# Refining a minibinder against an archaeal ribonuclease HI family protein

The target, a ribonuclease HI family protein from Archaea: MLKISTDGASRGNPGAAACSYIIKDENGTLIESYVEFLGETTNNVAEYTAIIRALTKAHLYSDPYLTIYSDSQLAIRQITGLYKIHKPHLQNLYTEVKKLSAQYQHVSWEHVPRTNPDIALCDRLCNEELDRHRI

The starting binder, 79 residues long: NLRLIKIIKLYKKAKKIYEKAEKLLKEIGEFLNEVAKDKKPSPEGVRKFAKRIVGLEEKLDIVYSELEHELEEFVKENQ

Structure prediction before any mutation:
Amino acid sequence: MLKISTDGASRGNPGAAACSYIIKDENGTLIESYVEFLGETTNNVAEYTAIIRALTKAHLYSDPYLTIYSDSQLAIRQITGLYKIHKPHLQNLYTEVKKLSAQYQHVSWEHVPRTNPDIALCDRLCNEELDRHRI
Amino acid sequence: NLRLIKIIKLYKKAKKIYEKAEKLLKEIGEFLNEVAKDKKPSPEGVRKFAKRIVGLEEKLDIVYSELEHELEEFVKENQ
Repeated sequence: MLKISTDGASRGNPGAAACSYIIKDENGTLIESYVEFLGETTNNVAEYTAIIRALTKAHLYSDPYLTIYSDSQLAIRQITGLYKIHKPHLQNLYTEVKKLSAQYQHVSWEHVPRTNPDIALCDRLCNEELDRHRI
Repeated sequence: NLRLIKIIKLYKKAKKIYEKAEKLLKEIGEFLNEVAKDKKPSPEGVRKFAKRIVGLEEKLDIVYSELEHELEEFVKENQ
């Protein structure tokens, strides 16, 4: 089972944004970290993009079981079906998440607080990437 | 009832977002009045208004998603 923490950050909303994820094995050993500058977008798009990038990359490790952690209550509740999705651009991102998730036998979705150490690491990576772009 | 308390908190949060939107519309109106007199609109100023509109819309979407869920659960509990 892979444990994946994701984060999207923006400076302004909308504003210059970045996404990040970290992949750990079942024992908590760091396998990979990733950060990407997204240009100008909203925080919600950045959060979804982090999840999409993580789902895409995790397939390379051939583990059928994922747990994805995010501090975005909106994204997690939309993905798990608790919240309806009314915005077309978020519906498109949701559809991509579901398509990518179907490649695994099971994906668990967990909302965690911003104080979670792995989320905090993702946030730090995002902020460093934004600083690199003079933002 | 804890659900009703949560609904009231969400309503108040939405009300605050609408107050900010009303202030933004007022500021846009004042900006347009100055443009009509001077003909030199600031592209940077226009971009800042557009960003504030999108930001308020995103905040409202979050609150409405939560409120929609809580109201639906409240109805189920009172049937």

The site on the target combines loop residues (Asn13, Pro14, Thr42, Leu82, Tyr83, Lys84, His86, Lys87), helical residues (Asn44, Gln73, Leu74, Arg77, Gln78, Leu90) and the strand residue Glu40. The binder meets it with its second helix, which carries every mutation below.

Each trial alters the incumbent, the best design so far, and is compared with it. All structures and binding effects here are computed, not measured.

## Trial 1: S65T

The binder's Ser65 rests against the target's Tyr83. With threonine, predicted affinity rises, and the variant becomes the incumbent. Thr65 touches Leu74 as well as Tyr83, so its extra methyl group probably fills a small hydrophobic gap.

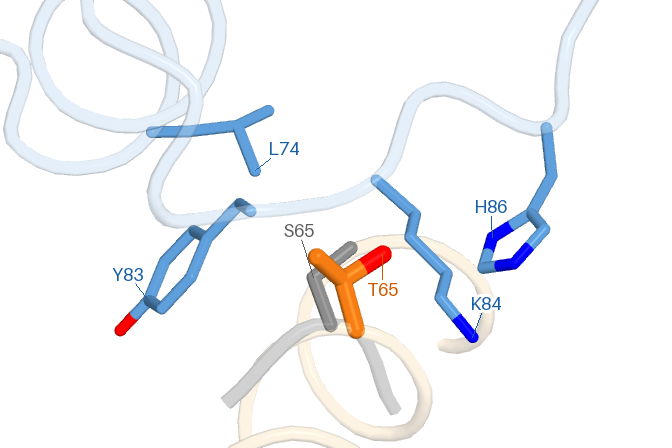
S65T near the target's Leu74, Tyr83, Lys84 and His86, with the old side chain gray, the new one orange and target residues blue. Throughout, dashed lines are the polar contacts of just the one model drawn; only those that persist from model to model count as bonds in the text.

## Trial 2: I62T

Ile62 only grazes the target's Asn44 and Leu74. The threonine variant is superior by the score and is carried forward. Thr62 hydrogen-bonds to Asn44 and packs against Leu74. A side chain offering both a hydroxyl and a methyl seems to suit this half-polar spot.

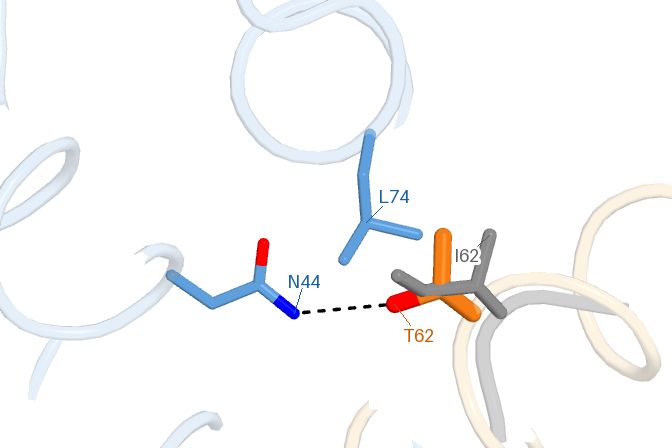
I62T beside the target's Asn44 and Leu74.

## Trial 3: E68P

Glu68 lies along the target's Lys84, forms a salt bridge with it and hydrogen-bonds to His86. The predicted effect of proline is strongly negative, and the mutation is discarded. No reliable binding arrangement emerges. Proline lacks the carboxylate and also tends to disrupt helices, so either could be responsible.

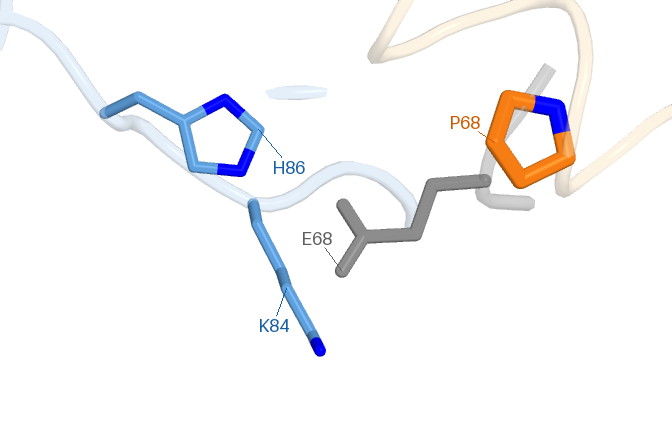
E68P beside the target's Lys84 and His86.

## Trial 4: T65N

Thr65 contacts the target's Leu74 and Tyr83. With asparagine, predicted affinity falls sharply, so threonine stays. The binder's placement becomes uncertain, perhaps because a polar amide fits poorly between these hydrophobic groups.

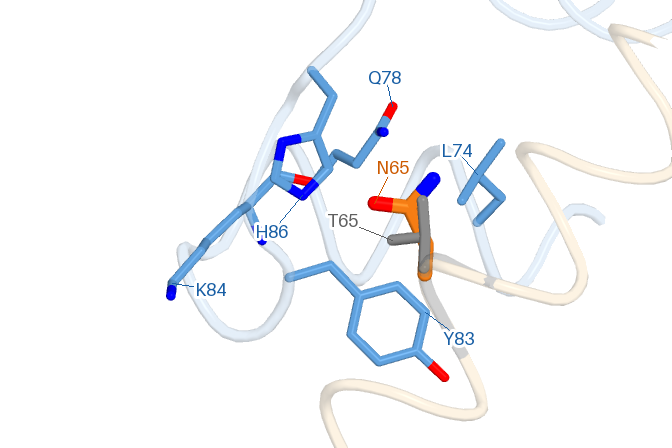
T65N among the target's Leu74, Gln78, Tyr83, Lys84 and His86.

## Trial 5: K51R+E68V

Lys51 touches the target's Pro14 and forms a salt bridge with Glu40, while Glu68 engages Lys84 and His86. The double mutant is far inferior by the score and is dropped. It yields no dependable model of the complex. Arginine preserves a charge whereas valine removes one, making E68V the likelier cause, but neither is tested alone.

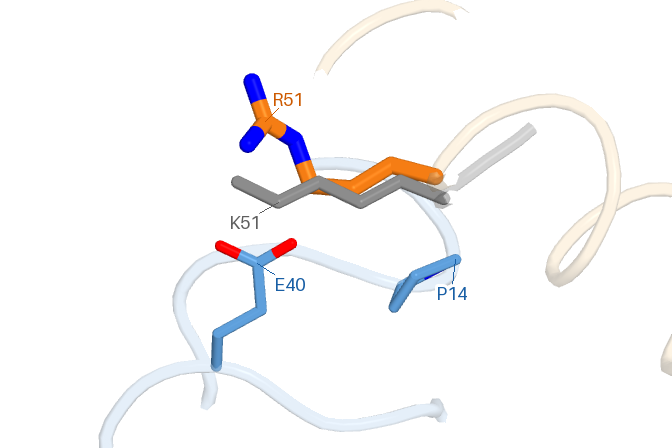
K51R beside the target's Pro14 and Glu40.

## Trial 6: V54I

Val54 sits against the target's Pro14. Isoleucine leaves predicted affinity essentially unchanged, and valine is retained. Ile54 makes the same contact, so the added carbon apparently finds nothing useful to cover.

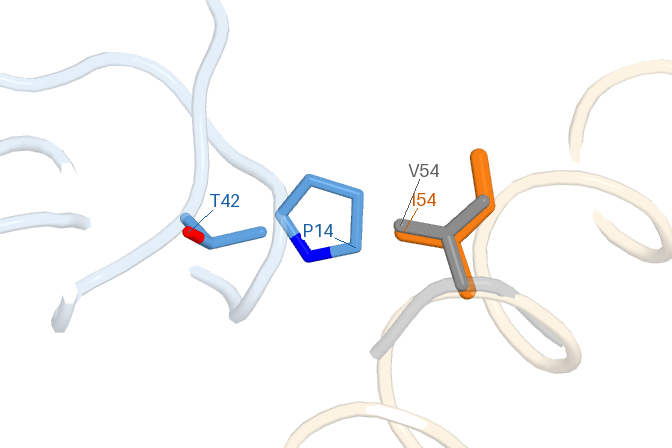
V54I near the target's Pro14 and Thr42.

## Trial 7: T65A

Thr65 spans the target's Leu74 and Tyr83. The alanine variant is predicted to bind more weakly and is set aside. Ala65 keeps Tyr83 but loses Leu74, which probably explains the decline. Elsewhere, the binder's Asp61 gains a salt bridge with the target's Lys87, while the binder's Lys6 approaches the like-charged Arg77.

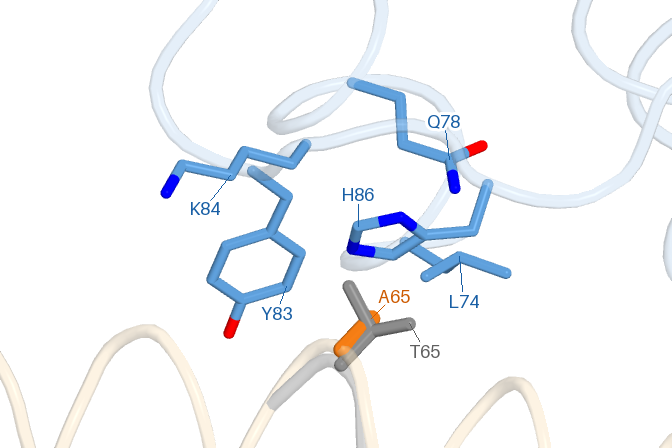
T65A among the target's Leu74, Gln78, Tyr83, Lys84 and His86.

## Trial 8: G55T

Gly55 makes only glancing contact with the target's Asn13 and Pro14. Threonine has a large negative predicted effect, so glycine remains. The variant cannot be placed with confidence. The helix may pass too close to this target loop to accommodate a branched side chain.

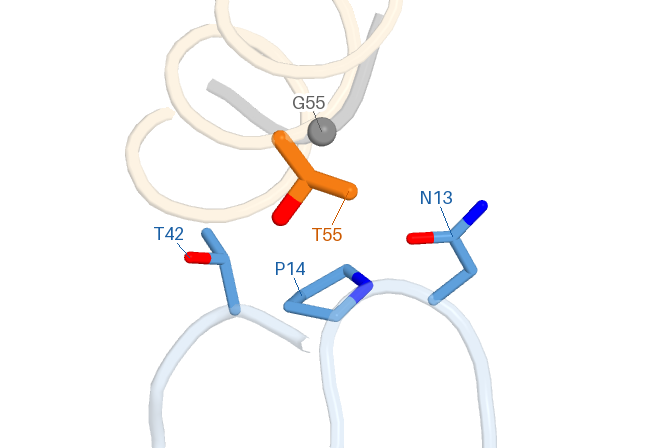
G55T near the target's Asn13, Pro14 and Thr42.

## Trial 9: E68A

Glu68, partner of the target's Lys84 and His86, becomes alanine. Predicted affinity falls steeply, and the incumbent stands. Again, no trustworthy complex is obtained. Because alanine favors helices, backbone disruption cannot readily explain this result. Loss of the glutamate's interactions is the simplest account of the proline, valine and alanine variants together.

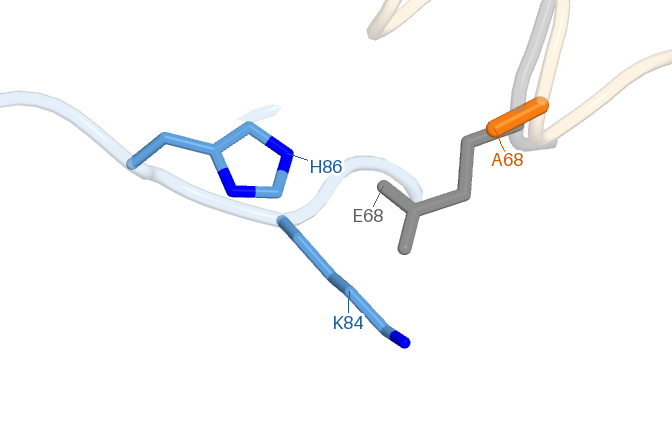
E68A beside the target's Lys84 and His86.

## Trial 10: T65S

Thr65, in contact with the target's Leu74 and Tyr83, reverts to serine. The predicted effect is negative, and threonine is kept. Ser65 merely brushes Leu74, Gln78, Tyr83 and Lys84. Since both residues carry a hydroxyl, the comparison again points to the methyl group.

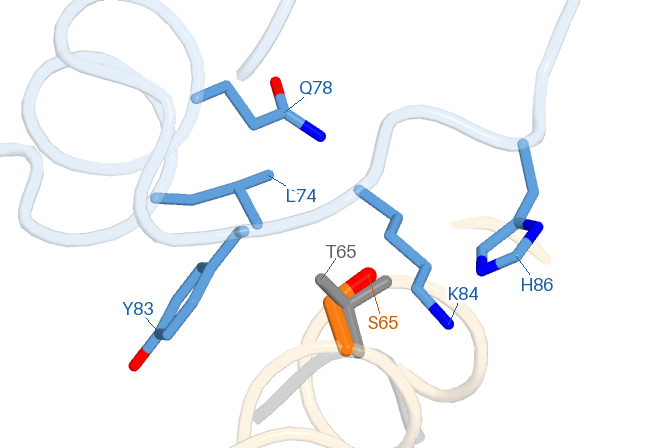
T65S among the target's Leu74, Gln78, Tyr83, Lys84 and His86.

## Trial 11: T62Y

Thr62 hydrogen-bonds to the target's Asn44 and touches Leu74. The tyrosine variant is inferior by the score and is not adopted. Tyr62 retains Leu74 but loses the hydrogen bond. Its hydroxyl probably lies too far from the backbone to substitute for threonine's.

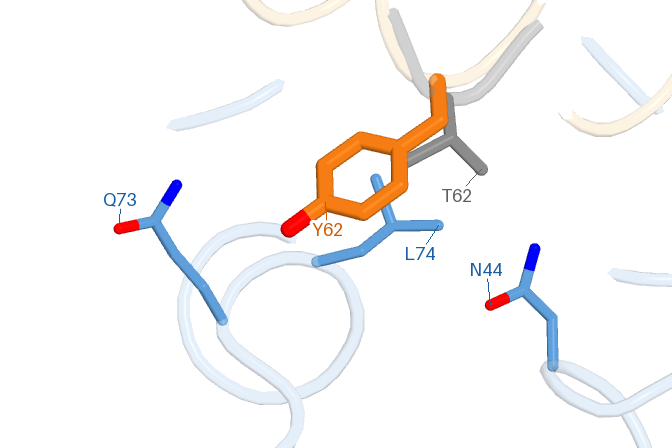
T62Y near the target's Asn44, Gln73 and Leu74.

## Trial 12: E66D+E70K

Glu66 hydrogen-bonds to the target's Gln73 and lies against Tyr83, while Glu70 just reaches Arg77. Together the mutations are predicted to weaken binding, so neither is kept. Asp66 preserves its predecessor's contacts and adds a hydrogen bond to Tyr83, but Lys70 brings positive charge near Arg77. The binder's Glu58 also loses its hydrogen bond to the target's Asn13. Repulsion is a plausible cause, though the pair cannot be separated.

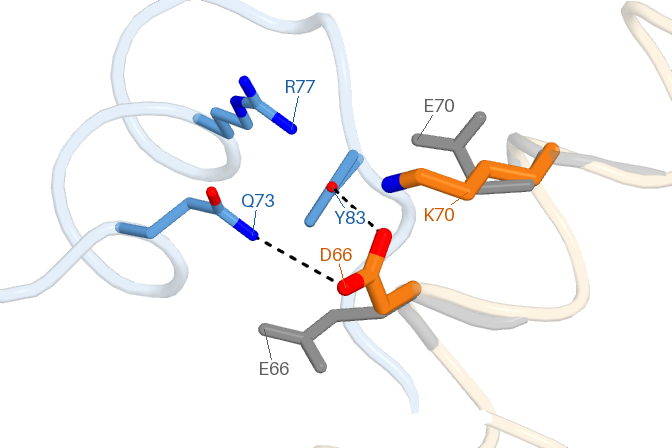
E66D+E70K near the target's Gln73, Arg77 and Tyr83.

## Trial 13: E58I

Glu58 hydrogen-bonds to the target's Asn13, Thr42 and Asn44, including the Asn44 backbone. With isoleucine, predicted affinity falls, and the mutation is rejected. Ile58 only packs against Thr42, and the binder's Thr62 loses its bond to Asn44 too. This polar cluster appears to need a hydrogen-bonding partner.

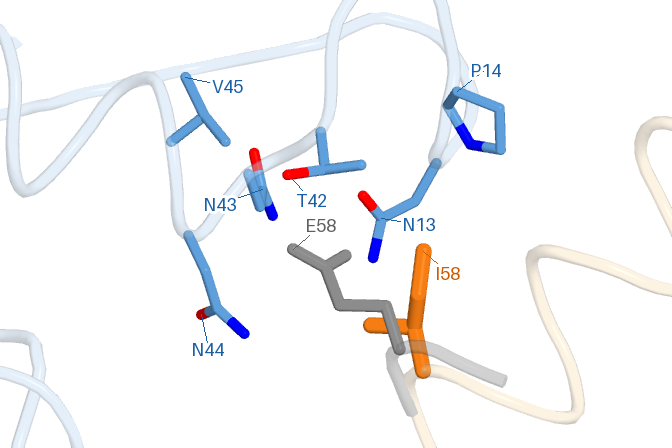
E58I among the target's Asn13, Pro14, Thr42, Asn43, Asn44 and Val45.

## Trial 14: T65K+E72N

Thr65 packs against the target's Leu74 and Tyr83, and Glu72 forms a salt bridge with Lys84. This variant is predicted to bind much more weakly, leaving the incumbent in place. Its position on the target is unresolved. Lysine may crowd a snug hydrophobic site, and asparagine cannot form the salt bridge, but their separate costs are unknown.

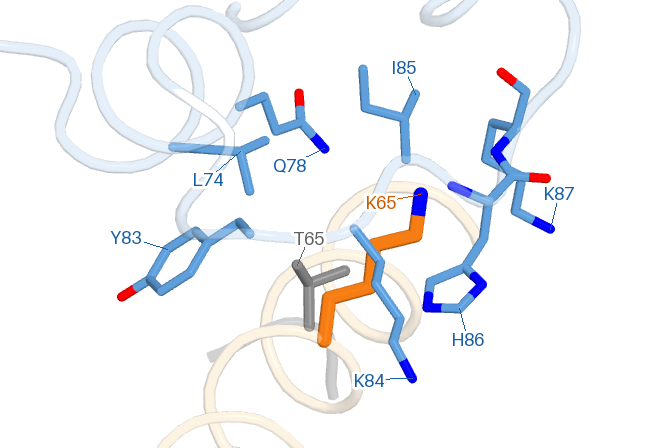
T65K laid onto the earlier design's pose, among the target's Leu74, Gln78, Tyr83, Lys84, Ile85, His86 and Lys87.

## Trial 15: E66P

Glu66 contacts the target's Gln73 and Tyr83. The predicted effect of proline is negative, so it is discarded. Pro66 keeps Tyr83 but no longer engages Gln73, and the binder's Glu58 loses hydrogen bonds to the target's Asn13, Thr42 and Asn44 backbone. Such distant losses suggest that the helix bends or shifts.

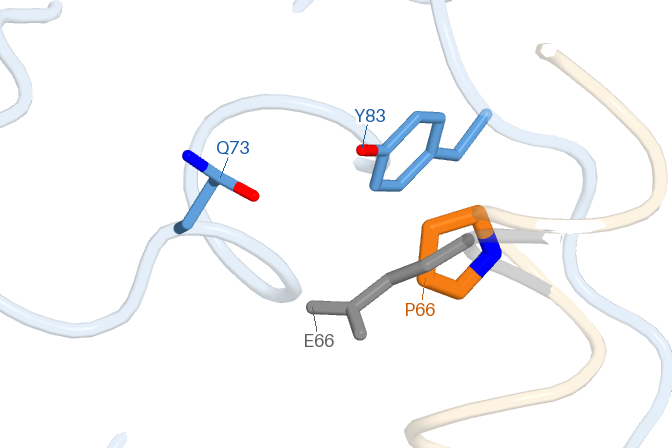
E66P beside the target's Gln73 and Tyr83.

## Trial 16: E58D+E66F

Glu58 bonds to the target's Asn13, Thr42 and Asn44, while Glu66 bonds to Gln73 and touches Tyr83. The pair is predicted to bind more tightly and becomes the incumbent. Asp58 keeps hydrogen bonds to Asn13 and Asn44 and still packs against Thr42. Phe66 gives up a hydrogen bond but covers Gln73, Leu74 and Tyr83. Broader hydrophobic packing may drive the gain, although neither mutation can be credited individually.

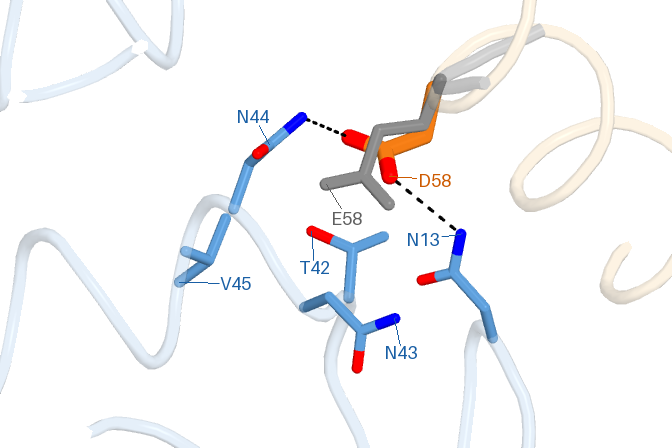
E58D among the target's Asn13, Thr42, Asn43, Asn44 and Val45.

## Trial 17: H69Y

In the incumbent, His69 rests on the target's Tyr83. With tyrosine, predicted affinity rises, and the mutation is carried forward. Tyr69 contacts Leu82 as well as Tyr83, suggesting that the larger ring covers this hydrophobic patch more fully.

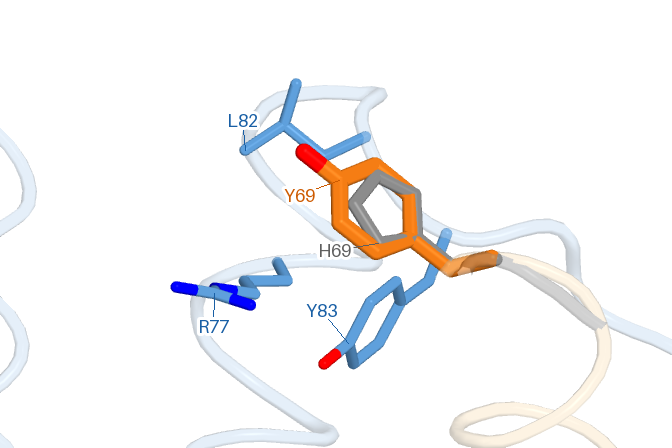
H69Y near the target's Arg77, Leu82 and Tyr83.

## Trial 18: Y69N

Tyr69 lies across the target's Leu82 and Tyr83. The asparagine variant is far inferior by the score, so tyrosine stays. Asn69 touches only Tyr83, and the binder's Phe66 loses its packing against Gln73, Leu74 and Tyr83. A ring at position 69 therefore seems to help seat this whole stretch of helix.

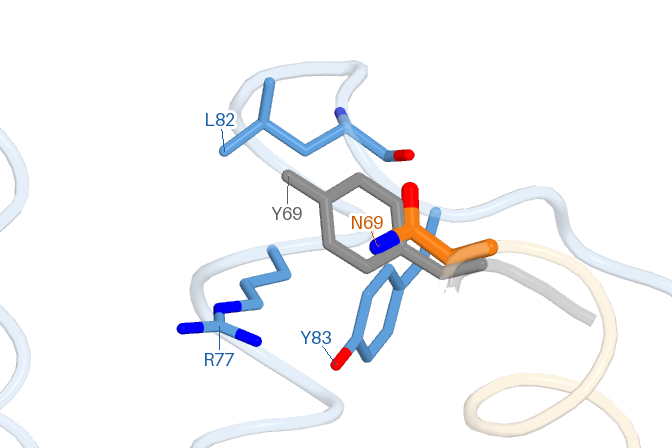
Y69N near the target's Arg77, Leu82 and Tyr83.

## The final design

The best design comes from trial 17 and carries E58D+I62T+S65T+E66F+H69Y. It is predicted to bind much more tightly than the starting binder, and its interface is modelled with confidence.

Its sequence: NLRLIKIIKLYKKAKKIYEKAEKLLKEIGEFLNEVAKDKKPSPEGVRKFAKRIVGLEDKLDTVYTFLEYELEEFVKENQ

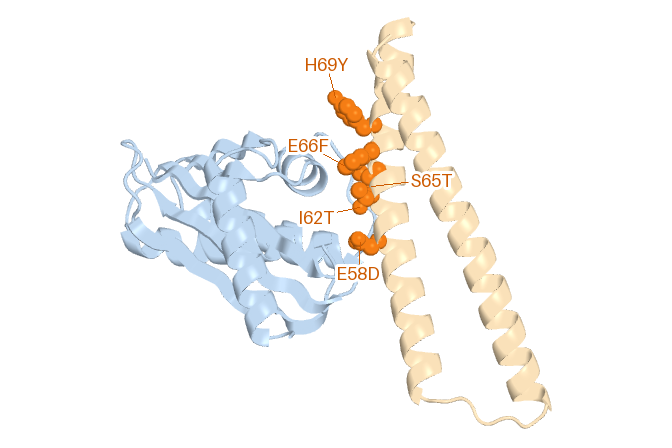
The final complex, with the target pale blue, the binder pale orange and side chains that differ from the start as orange spheres.

## What this target wants from a binder

The predictions favor close packing on the target's Leu74, Leu82 and Tyr83. Binder position 65 does best with threonine, which outperforms serine, alanine and asparagine. Position 69 prefers a large aromatic ring, and phenylalanine fits at 66, although it is tested only alongside Asp58.

On either side of this patch, the predictions favor polar partners. A carboxylate at 58 and threonine at 62 suit the target's Asn13 and Asn44 region. Glu68, facing Lys84 and His86, appears especially important, since every variant lacking it fares far worse. The final model also retains salt bridges from the binder's Lys51, Glu57 and Glu72 to the target's Glu40, Lys87 and Lys84, respectively, though their individual value is untested. Against the target's Pro14, valine and isoleucine serve about equally at 54.

The predictions argue against proline at 66 or 68, a branched residue in place of Gly55, a nonpolar residue at 58, bulk at 62 and a small polar residue at 69. More tentatively, they also disfavor positive charge near the target's Arg77.